# Mutating an antibody Fv against an HPr domain-containing protein

The target is an HPr domain-containing protein from unclassified Candidatus Omnitrophota.

Target sequence: MDKVEQEIVVNNIHGLHARPAALFVQIANKFDSAVQLEKDGDIVDGKSIIAVLSLGVTKGTRIKLMLEGDDANEAFMELRKFLEENNA

Starting Fv, numbered sequentially along each chain: VH: QVQLVQSGAEVKKPGASVKVSCKASGYTFTDYRIHWVRQAPGQGLEWMGYIKPATGVAKYHQNFKDRVTMTRDTSISTAYMELSRLRSDDTAVYYCARDLMRRRPNQAMAYWGQGTTVTVSS VL: DIVMSQSPSSLSASVGDRVTITCKSSQSLLSMTGKNNYLAWYQQKPGKSPKLLIYWASTLQSGVPDRFSGSGSGTDFTLTISSLQPEDFATYYCQQTKSGRTFGQGTKLEIK

Predicted starting complex, target first:
Amino acid sequence: MDKVEQEIVVNNIHGLHARPAALFVQIANKFDSAVQLEKDGDIVDGKSIIAVLSLGVTKGTRIKLMLEGDDANEAFMELRKFLEENNA
Amino acid sequence: QVQLVQSGAEVKKPGASVKVSCKASGYTFTDYRIHWVRQAPGQGLEWMGYIKPATGVAKYHQNFKDRVTMTRDTSISTAYMELSRLRSDDTAVYYCARDLMRRRPNQAMAYWGQGTTVTVSS
Amino acid sequence: DIVMSQSPSSLSASVGDRVTITCKSSQSLLSMTGKNNYLAWYQQKPGKSPKLLIYWASTLQSGVPDRFSGSGSGTDFTLTISSLQPEDFATYYCQQTKSGRTFGQGTKLEIK
């Protein structure tokens, strides 16, 4: 699957602040695919920690995860798992 | 200087398997995908899939997924493509090719091996 | 698979001519960000491996003469050789890189 677009409810206890944002970006950077996050019409680069932080995602926030590339399905599976897990 | 050197020509009978090697030099082998592309006599180019040498993870085109295996040995910077249950219409030149850029999606193939002729005949 | 259709299948031209080859895709090749078209052009001479000429529809590969150019977006793309040289006799292939890889069927360019 070379393109994935899915809405996800973030279940991480800290949303995508500080440490979870850094971990999200670290996971995203393992993959060649482009990664974007959308919240309330704002679209940011999912491989930029500053951009991810600027989105202001808290636990329970519904975001859209958008991926495109040769390994998009693999990236989606890991990033979705990270976002839906209730861990730090 | 990037170079991809492939193993020599093969003649096989239907039902057999063939394994083609592709030895890379002049760059960091694990930084770029290796694609396999074939070309039947007088025909166009057909993409078979790629392997990520760093992880060994491969992606195969639907037409080949049941018969092709792509592997690599990072200690000798070599990629391999094995095609099983050969048929006469698998007669082709098989190429390995490297991605243009490191860590970028959807890359064209910038560097090509010299090709390996595989002939399948009874 | 994204289907790639080239035209013409062959053509003849003289040294110095401007030559155009077209390529159509069954789906848009525009990237998710809208910044790039995932289309490449290759040249192949008899008995030789393909050579990358152009990637992202219009970006010239290093070492390729600037008489080669690419244009187009979405589903319609063109390779142009502005002044044909004797060494340009070859078969040309377009390739989509958006979803897997698919090559066009090729265009054989013959020099008159």
């Amino acid at each position: 699957m070379d393109k994935v677009e899915q809405e996800i409810v973030v279940n991480n206890i800290h949303g995508l602040h500080a440490r979870p944002a850094a971990l999200f970006v670290q996971i995203a950077n393992k993959f060649d695919s482009a990664v974007q996050l959308e919240k309330d019409g704002d679209i940011v680069d999912g491989k930029s920690i500053i951009a991810v932080l600027s989105l202001g995602v808290t636990k329970g926030t519904r975001i859209k995860l958008m991926l495109e590339g040769d390994d998009a399905n693999e990236a989606f599976m890991e990033l979705r798992k990270f976002l839906e897990e209730n861990n730090a | 200087q990037v170079q991809l050197v492939q193993s020599g020509a093969e003649v096989k009978k239907p039902g057999a398997s063939v394994k083609v090697s592709c030895k890379a030099s002049g760059y960091t082998f694990t930084d770029y995908r290796i694609h396999w592309v074939r070309q039947a006599p007088g025909q166009g180019l057909e993409w078979m899939g790629y392997i990520k040498p760093a992880t060994g993870v491969a992606k195969y085109h639907q037409n080949f997924k049941d018969r092709v295996t792509m592997t690599r040995d990072t200690s000798i910077s070599t990629a391999y493509m094995e095609l099983s249950r050969l048929r006469s219409d698998d007669t082709a030149v098989y190429y390995c090719a490297r991605d243009l850029m490191r860590r970028r999606p959807n890359q064209a193939m910038a560097y090509w091996g010299q090709g390996t002729t595989v002939t399948v005949s009874s | 698979d994204i289907v790639m259709s080239q035209s013409p299948s062959s053509l003849s031209a003289s040294v110095g001519d401007r030559v155009t080859i077209t390529c159509k895709s069954s789906q848009s090749l525009l990237s998710m960000t809208g910044k790039n078209n995932y289309l490449a052009w290759y040249q192949q001479k008899p008995g030789k491996s393909p050579k990358l000429l152009i990637y992202w529809a219009s970006t010239l590969q290093s070492g390729v003469p600037d008489r080669f150019s690419g244009s187009g977006s979405g589903t319609d793309f063109t390779l142009t050789i502005s002044s044909l040289q004797p060494e340009d006799f070859a078969t040309y292939y377009c390739q989509q890189t958006k979803s897997g890889r698919t090559f066009g069927q090729g265009t054989k360019l013959e020099i008159k």

All structures and binding outcomes here are computed predictions, and none has been measured.

## Step 1: light S31N/M32N/R101Q

Light Met32 lies against target Ala34, Gln36, Met66, Leu67 and Glu68, with a backbone hydrogen bond to Glu68. Light Ser31 grazes that glutamate, and light Arg101 forms a salt bridge with target Asp70.

Predicted affinity declines sharply from the parent sequence, meaning the best design so far. The mutant has no reliable placement. Losing a hydrophobic contact and a charge pair together is a plausible cause.

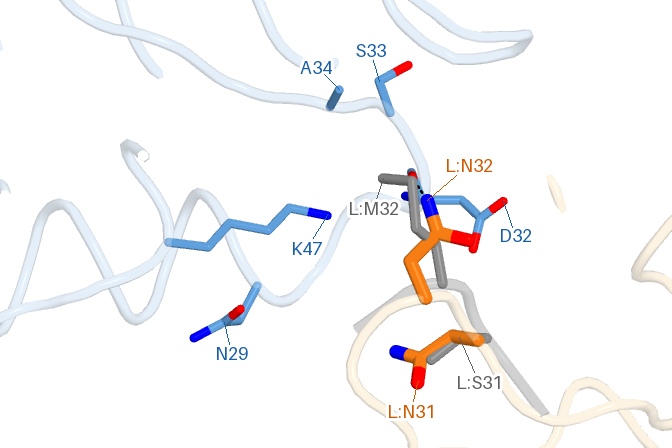
Light M32N/S31N near target Asp32, Ser33 and Ala34, with the parent overlaid on the new pose and old side chains gray, new ones orange and target residues blue. The close-ups each come from a single predicted structure, whose polar contacts are dashed; the discussion ignores those that don't recur across predictions.

## Step 2: heavy P105K, light K98R

Heavy Pro105 rests on target Asp32, while light Lys98 only brushes target Asp2 and Glu68.

With these mutations, affinity will probably decrease a great deal, so the parent stays. The binding geometry becomes uncertain. Lysine might seem a natural partner for aspartate, but proline's rigidity may matter more to heavy CDR3.

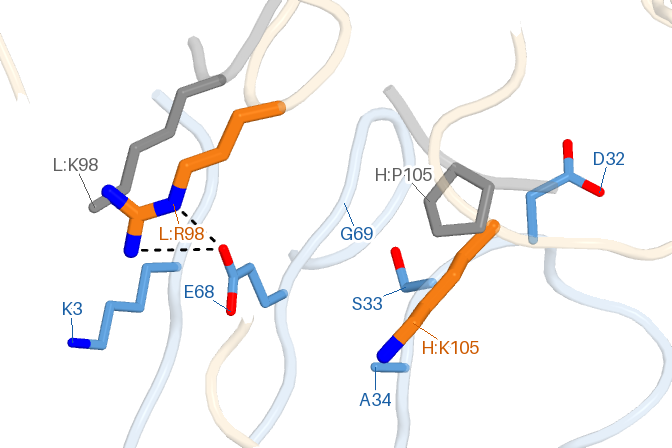
Heavy P105K and light K98R, with target residues including Asp32 and Glu68.

## Step 3: heavy K52N/P105F

Heavy Lys52 makes salt bridges with target Asp32 and Asp71, and heavy Pro105 also contacts that Asp32.

Carrying this pair, the binder is predicted to bind less well than the parent. No dependable pose emerges. Either the missing positive charge or the bulky ring replacing proline could be responsible.

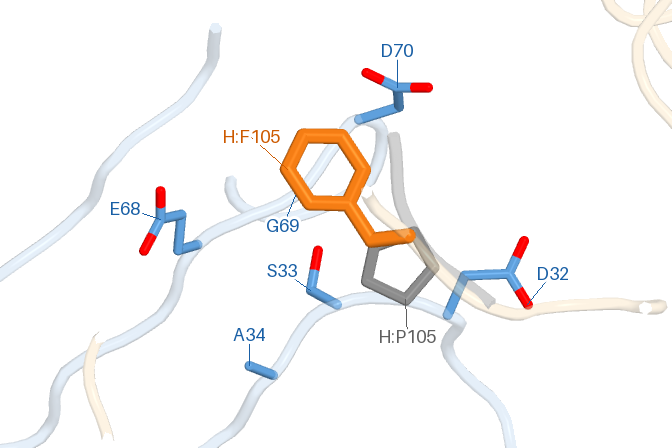
Heavy P105F beside target Asp32 to Ala34 and Glu68 to Asp70.

## Step 4: heavy V57T/R102P/Q107I

None of these heavy residues touches the target consistently.

For this mutant, modelled association is disfavored relative to the parent. Its placement is unresolved, and contacts do not explain the decline.

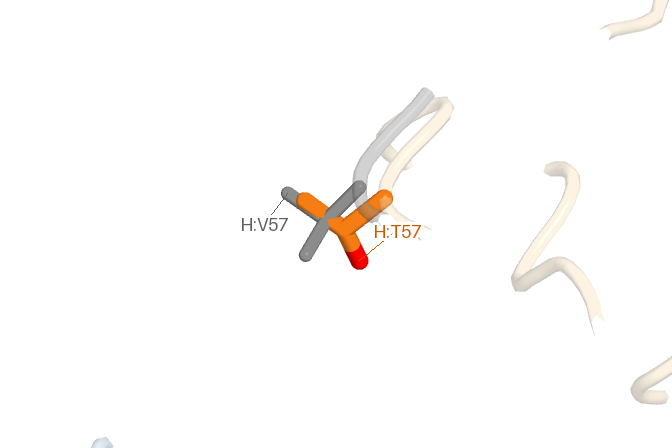
Heavy V57T, with no target residue close enough to draw.

## Step 5: heavy R33N/K59D, light M32L

Heavy Arg33 pairs with target Asp32 and Asp70. Heavy Lys59 pairs with target Asp2 and hydrogen-bonds to the Asp70 backbone. Light Met32 covers the target's strands around Ala34 and Met66.

This is probably a much worse binder, and it cannot be placed with confidence. Removing positive charges and adding a carboxylate likely suits this acidic surface poorly, although the branched leucine may also contribute.

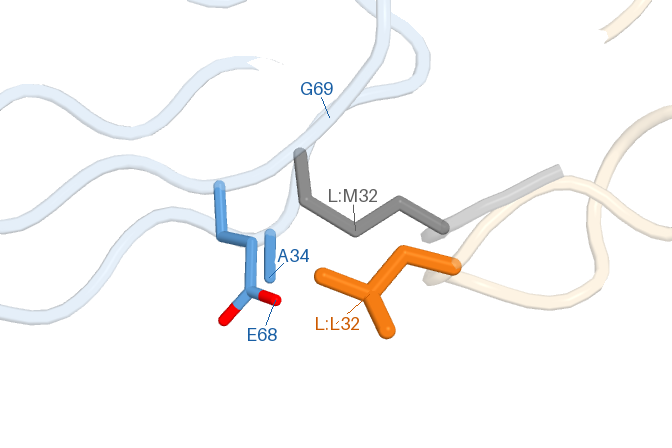
Light M32L near target Ala34, Glu68 and Gly69, with the parent overlaid on the new pose.

## Step 6: heavy P105N, light M32Y/T33S

Heavy Pro105 contacts target Asp32, light Met32 occupies the strand patch, and light Thr33 just reaches target Gln36.

Predicted affinity is compromised, so the starting sequence remains the parent. There is no trustworthy pose to inspect. Tyrosine may fit poorly where flexible methionine lies, and asparagine may loosen heavy CDR3.

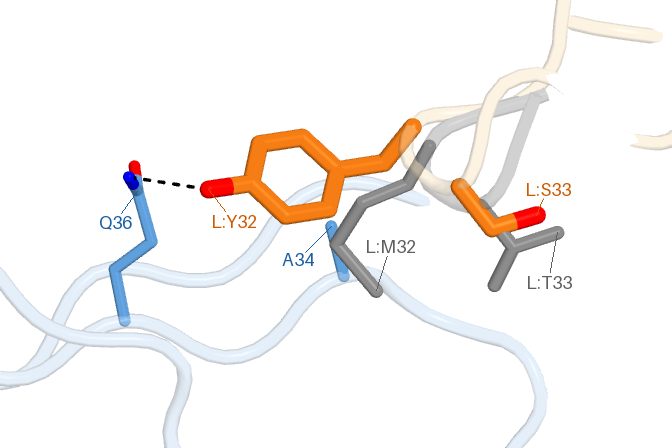
Light M32Y/T33S near target Ala34 and Gln36, with the parent overlaid on the new pose.

## Step 7: heavy V57T/D99E/R104Q

Heavy Val57 and Asp99 make no lasting target contact, and heavy Arg104 skims target Asp32.

Predicted affinity improves over the parent, and all three mutations are carried forward. Heavy Thr57 stays off the target and heavy Gln104 still skims Asp32. Heavy Glu99 approaches target Asp32 and Asp70, a normally unfavorable meeting of like charges.

Elsewhere, heavy Arg33 gains a salt bridge to target Asp71, heavy Arg103 a backbone hydrogen bond to target Asp32, and light Tyr38 a hydrogen bond to target Glu68. Heavy Lys52 loses its salt bridges, and heavy Pro105 its packing against target Asp32. The benefit may come from this rearrangement, but no single mutation can take the credit.

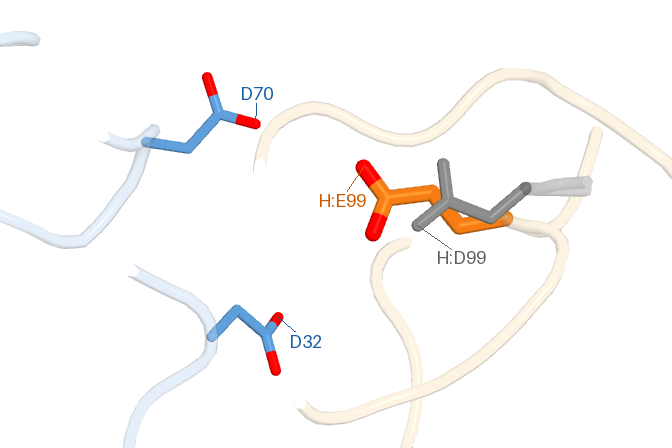
Heavy D99E with target Asp32 and Asp70.

## Step 8: heavy R33L/R103L, light S31H

Heavy Arg33 now pairs with target Asp32 and Asp71. Heavy Arg103 hydrogen-bonds to the backbone of target Asn29 and, through its own backbone, to Asp32. Light Ser31 grazes target Glu68.

With these changes, affinity will probably fall steeply, and no clear binding mode remains. Leucine cannot replace arginine's charge pairing, which makes heavy position 33 a reasonable suspect.

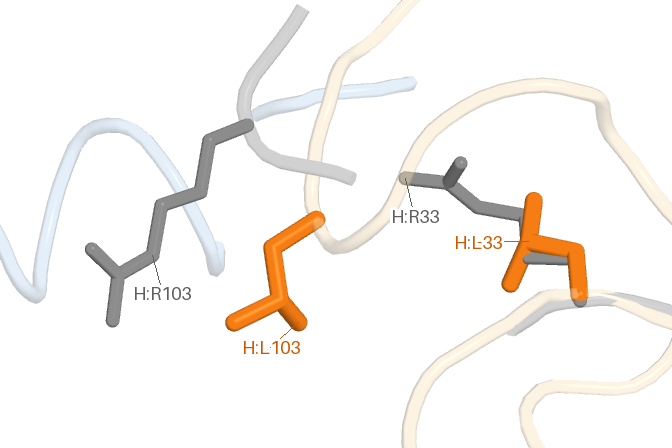
Heavy R103L/R33L, with the parent overlaid on the new pose and no target residue in range.

## Step 9: heavy R102P/R103G, light Y38F

Heavy Arg102 brushes target Asp32, and heavy Arg103 bonds to target Asn29 and Asp32. Light Tyr38 leans on target Glu68 and hydrogen-bonds to it.

Carrying these mutations, the binder is essentially unchanged in predicted binding, and the parent is kept. Heavy Pro102 has no steady contact, while heavy Gly103 and light Phe38 only graze target Asp32 and Glu68, respectively. Heavy Arg33 loses its bridge to target Asp71.

Other shifts may compensate. Heavy Tyr50 and Asn106 regain hydrogen bonds to target Asp70, and heavy Pro105 returns to target Asp32 as heavy Glu99 moves clear of it.

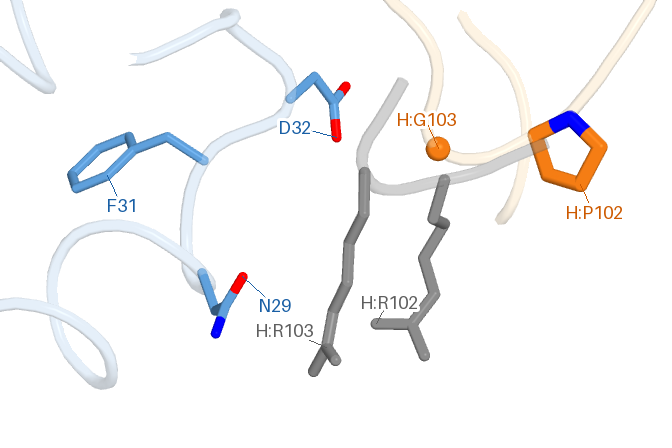
Heavy R103G/R102P with target Asn29, Phe31 and Asp32.

## Step 10: heavy A58T, light N37Y

Neither heavy Ala58 nor light Asn37 has a persistent target contact.

For the binder carrying both mutations, modelled association is favored, and it becomes the parent sequence. The new residues also lack steady contacts, so the interface offers no direct explanation. An effect on loop shape is possible.

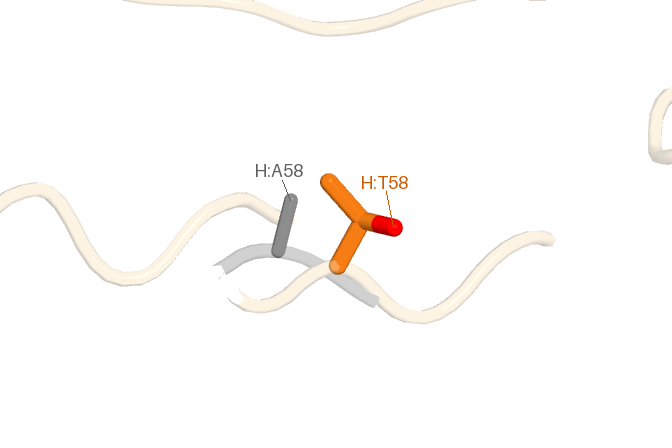
Heavy A58T, with no target residue near enough to show.

## Step 11: heavy R103Y, light M32V

Heavy Arg103 bonds to target Asn29 and Asp32, and light Met32 still spans the strand patch.

The result is probably a far weaker binder, with no convincing pose. Because heavy Arg103 is replaced without net cost in step 9, suspicion falls on valine being too short for the patch. A clash from the tyrosine cannot be excluded.

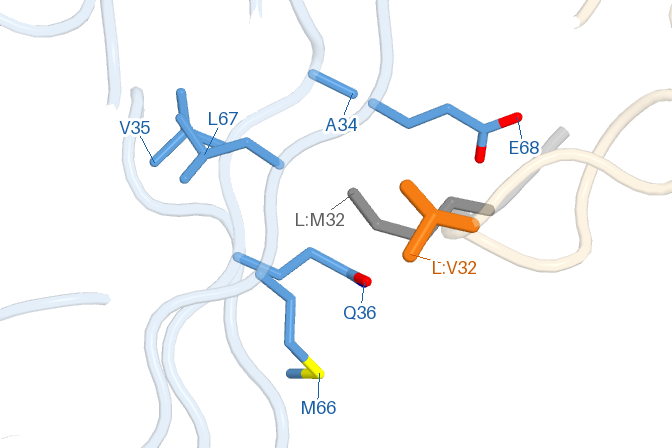
Light M32V with target Ala34 to Gln36 and Met66 to Glu68.

## Step 12: heavy M101L/M109L, light T97S

Heavy Met101, heavy Met109 and light Thr97 all lack regular contact with the target.

Predicted affinity is reduced, and the set is dropped. The replacements make no steady contacts either, so any cause is probably indirect, such as altered packing within the Fv.

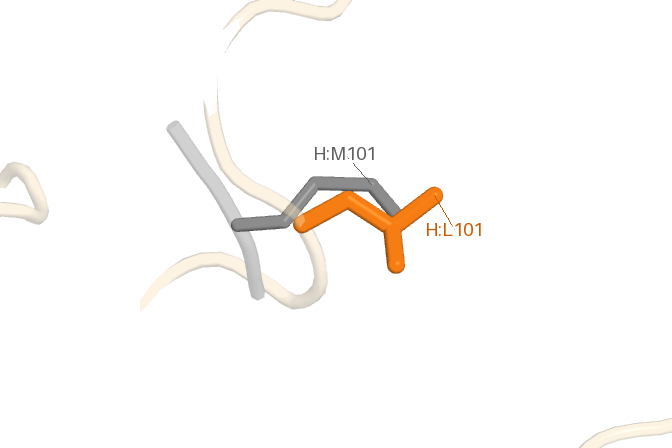
Heavy M101L, with no target residue within drawing distance.

## Step 13: heavy Q107D/M109L, light A57G

Heavy Gln107, heavy Met109 and light Ala57 do not engage the target in any sustained way.

Predicted affinity shows a large improvement, making this the new parent. The new residues remain out of contact, but the interface shifts. Heavy Arg33 moves its packing from target Asp70 to Asp32, heavy Tyr50 hydrogen-bonds to target Asp70, and heavy Lys52 bonds to the backbone of target Lys30. Heavy Lys59 loses its bridge to target Asp2, and heavy Glu99 no longer crowds target Asp70.

The loops may be settling with better hydrogen bonding and less repulsion. Heavy M109L also appears in the unfavorable step 12, so it does not guarantee a gain.

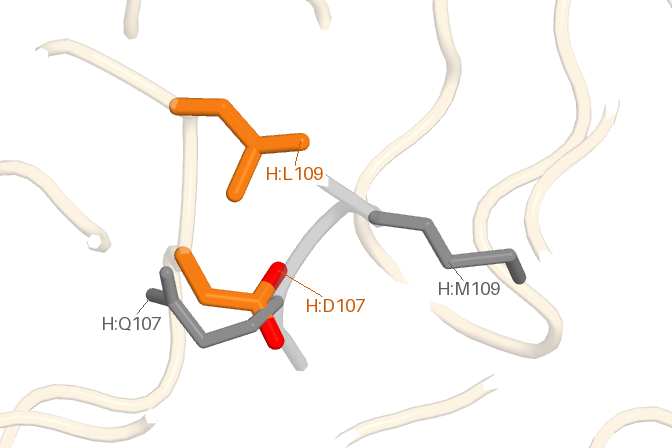
Heavy Q107D/M109L, with no target residue close enough to appear.

## Step 14: heavy R33G/K59H

Heavy Arg33 lies against target Asp32 in a salt bridge, and heavy Lys59 rests on target Asp70.

With this pair, affinity will probably drop heavily, so the parent stands. The complex is poorly defined. Glycine has no side chain and histidine is mostly neutral, so lost charge complementarity is again a likely reason.

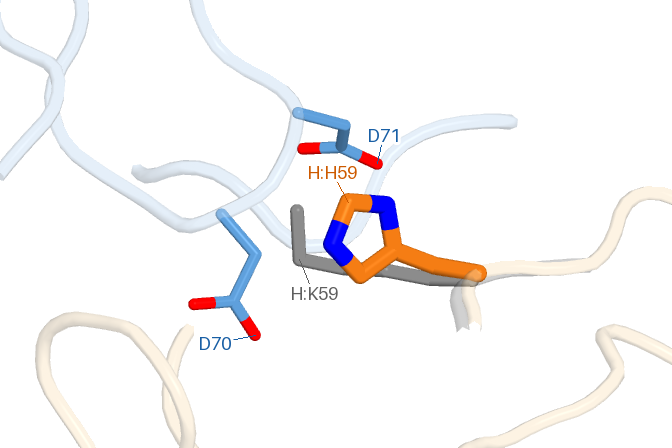
Heavy K59H near target Asp70 and Asp71, with the parent overlaid on the new pose.

## Step 15: heavy Q104D, light M32V/S99K

Heavy Gln104 lightly touches target Asp32 and Lys47. Light Met32 covers the strand patch, and light Ser99 hydrogen-bonds to the backbone of target Met1.

Carrying these mutations, the binder is predicted to be severely impaired relative to the parent, and its pose is uncertain. The valine shared with step 11 suggests lost packing, though an aspartate near target Asp32 could add repulsion.

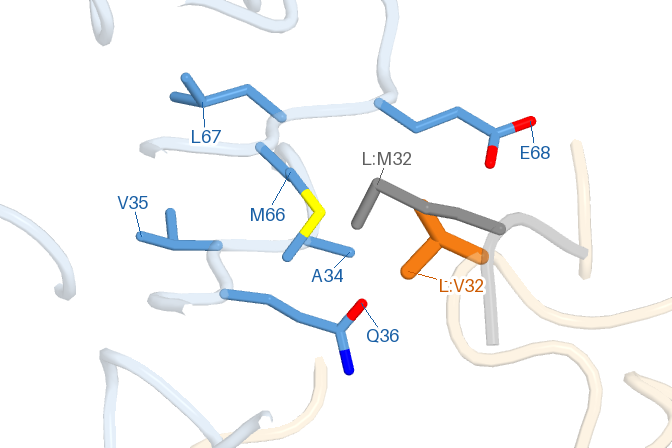
Light M32V shown with target Ala34, Val35, Gln36, Met66, Leu67 and Glu68.

## The final design and what the target wants

The best design comes from step 13 and carries heavy V57T/A58T/D99E/R104Q/Q107D/M109L and light N37Y/A57G. It has a confidently modelled interface and is predicted to bind far better than the start.

Final sequence: VH: QVQLVQSGAEVKKPGASVKVSCKASGYTFTDYRIHWVRQAPGQGLEWMGYIKPATGTTKYHQNFKDRVTMTRDTSISTAYMELSRLRSDDTAVYYCARELMRRQPNDALAYWGQGTTVTVSS VL: DIVMSQSPSSLSASVGDRVTITCKSSQSLLSMTGKNYYLAWYQQKPGKSPKLLIYWGSTLQSGVPDRFSGSGSGTDFTLTISSLQPEDFATYYCQQTKSGRTFGQGTKLEIK

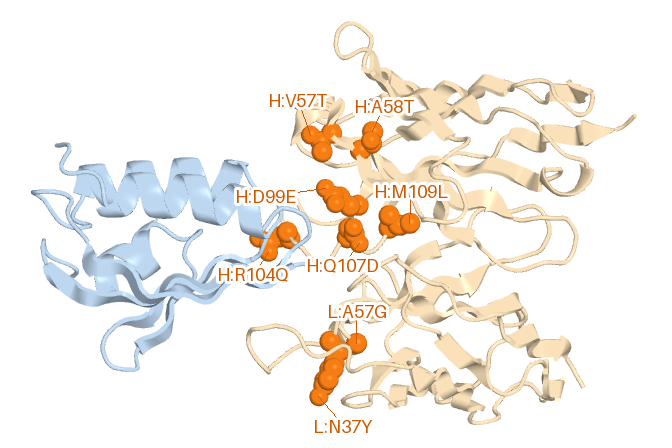
The whole final complex, with the target pale blue, the binder pale orange and side chains that differ from the start as orange spheres.

The predictions favor positive side chains facing the target's acidic loops. In the final model, heavy Arg33, Lys52 and Arg103 form salt bridges with target Asp32, heavy Lys52 also reaches target Asp71, and light Arg101 pairs with target Asp70. Heavy Tyr50 adds a hydrogen bond to that Asp70, and heavy Lys59 rests against it.

On the target's strands, they favor a long, flexible, hydrophobic side chain, supplied by light Met32. Nearby, heavy Pro105 sits against target Ala34 and Ser33, and light Tyr38 bonds to target Glu68. That tyrosine's hydroxyl and heavy Arg103 appear replaceable, at least in the combination of step 9.

The predictions argue against removing the charge at heavy Arg33 or replacing light Met32 or heavy Pro105. Every such variant fares worse, although each carries other mutations too. All the predicted gains come from sets of residues with little or no target contact. Some such sets also lose, but the favored approach is to keep the central contacts and vary the positions around them.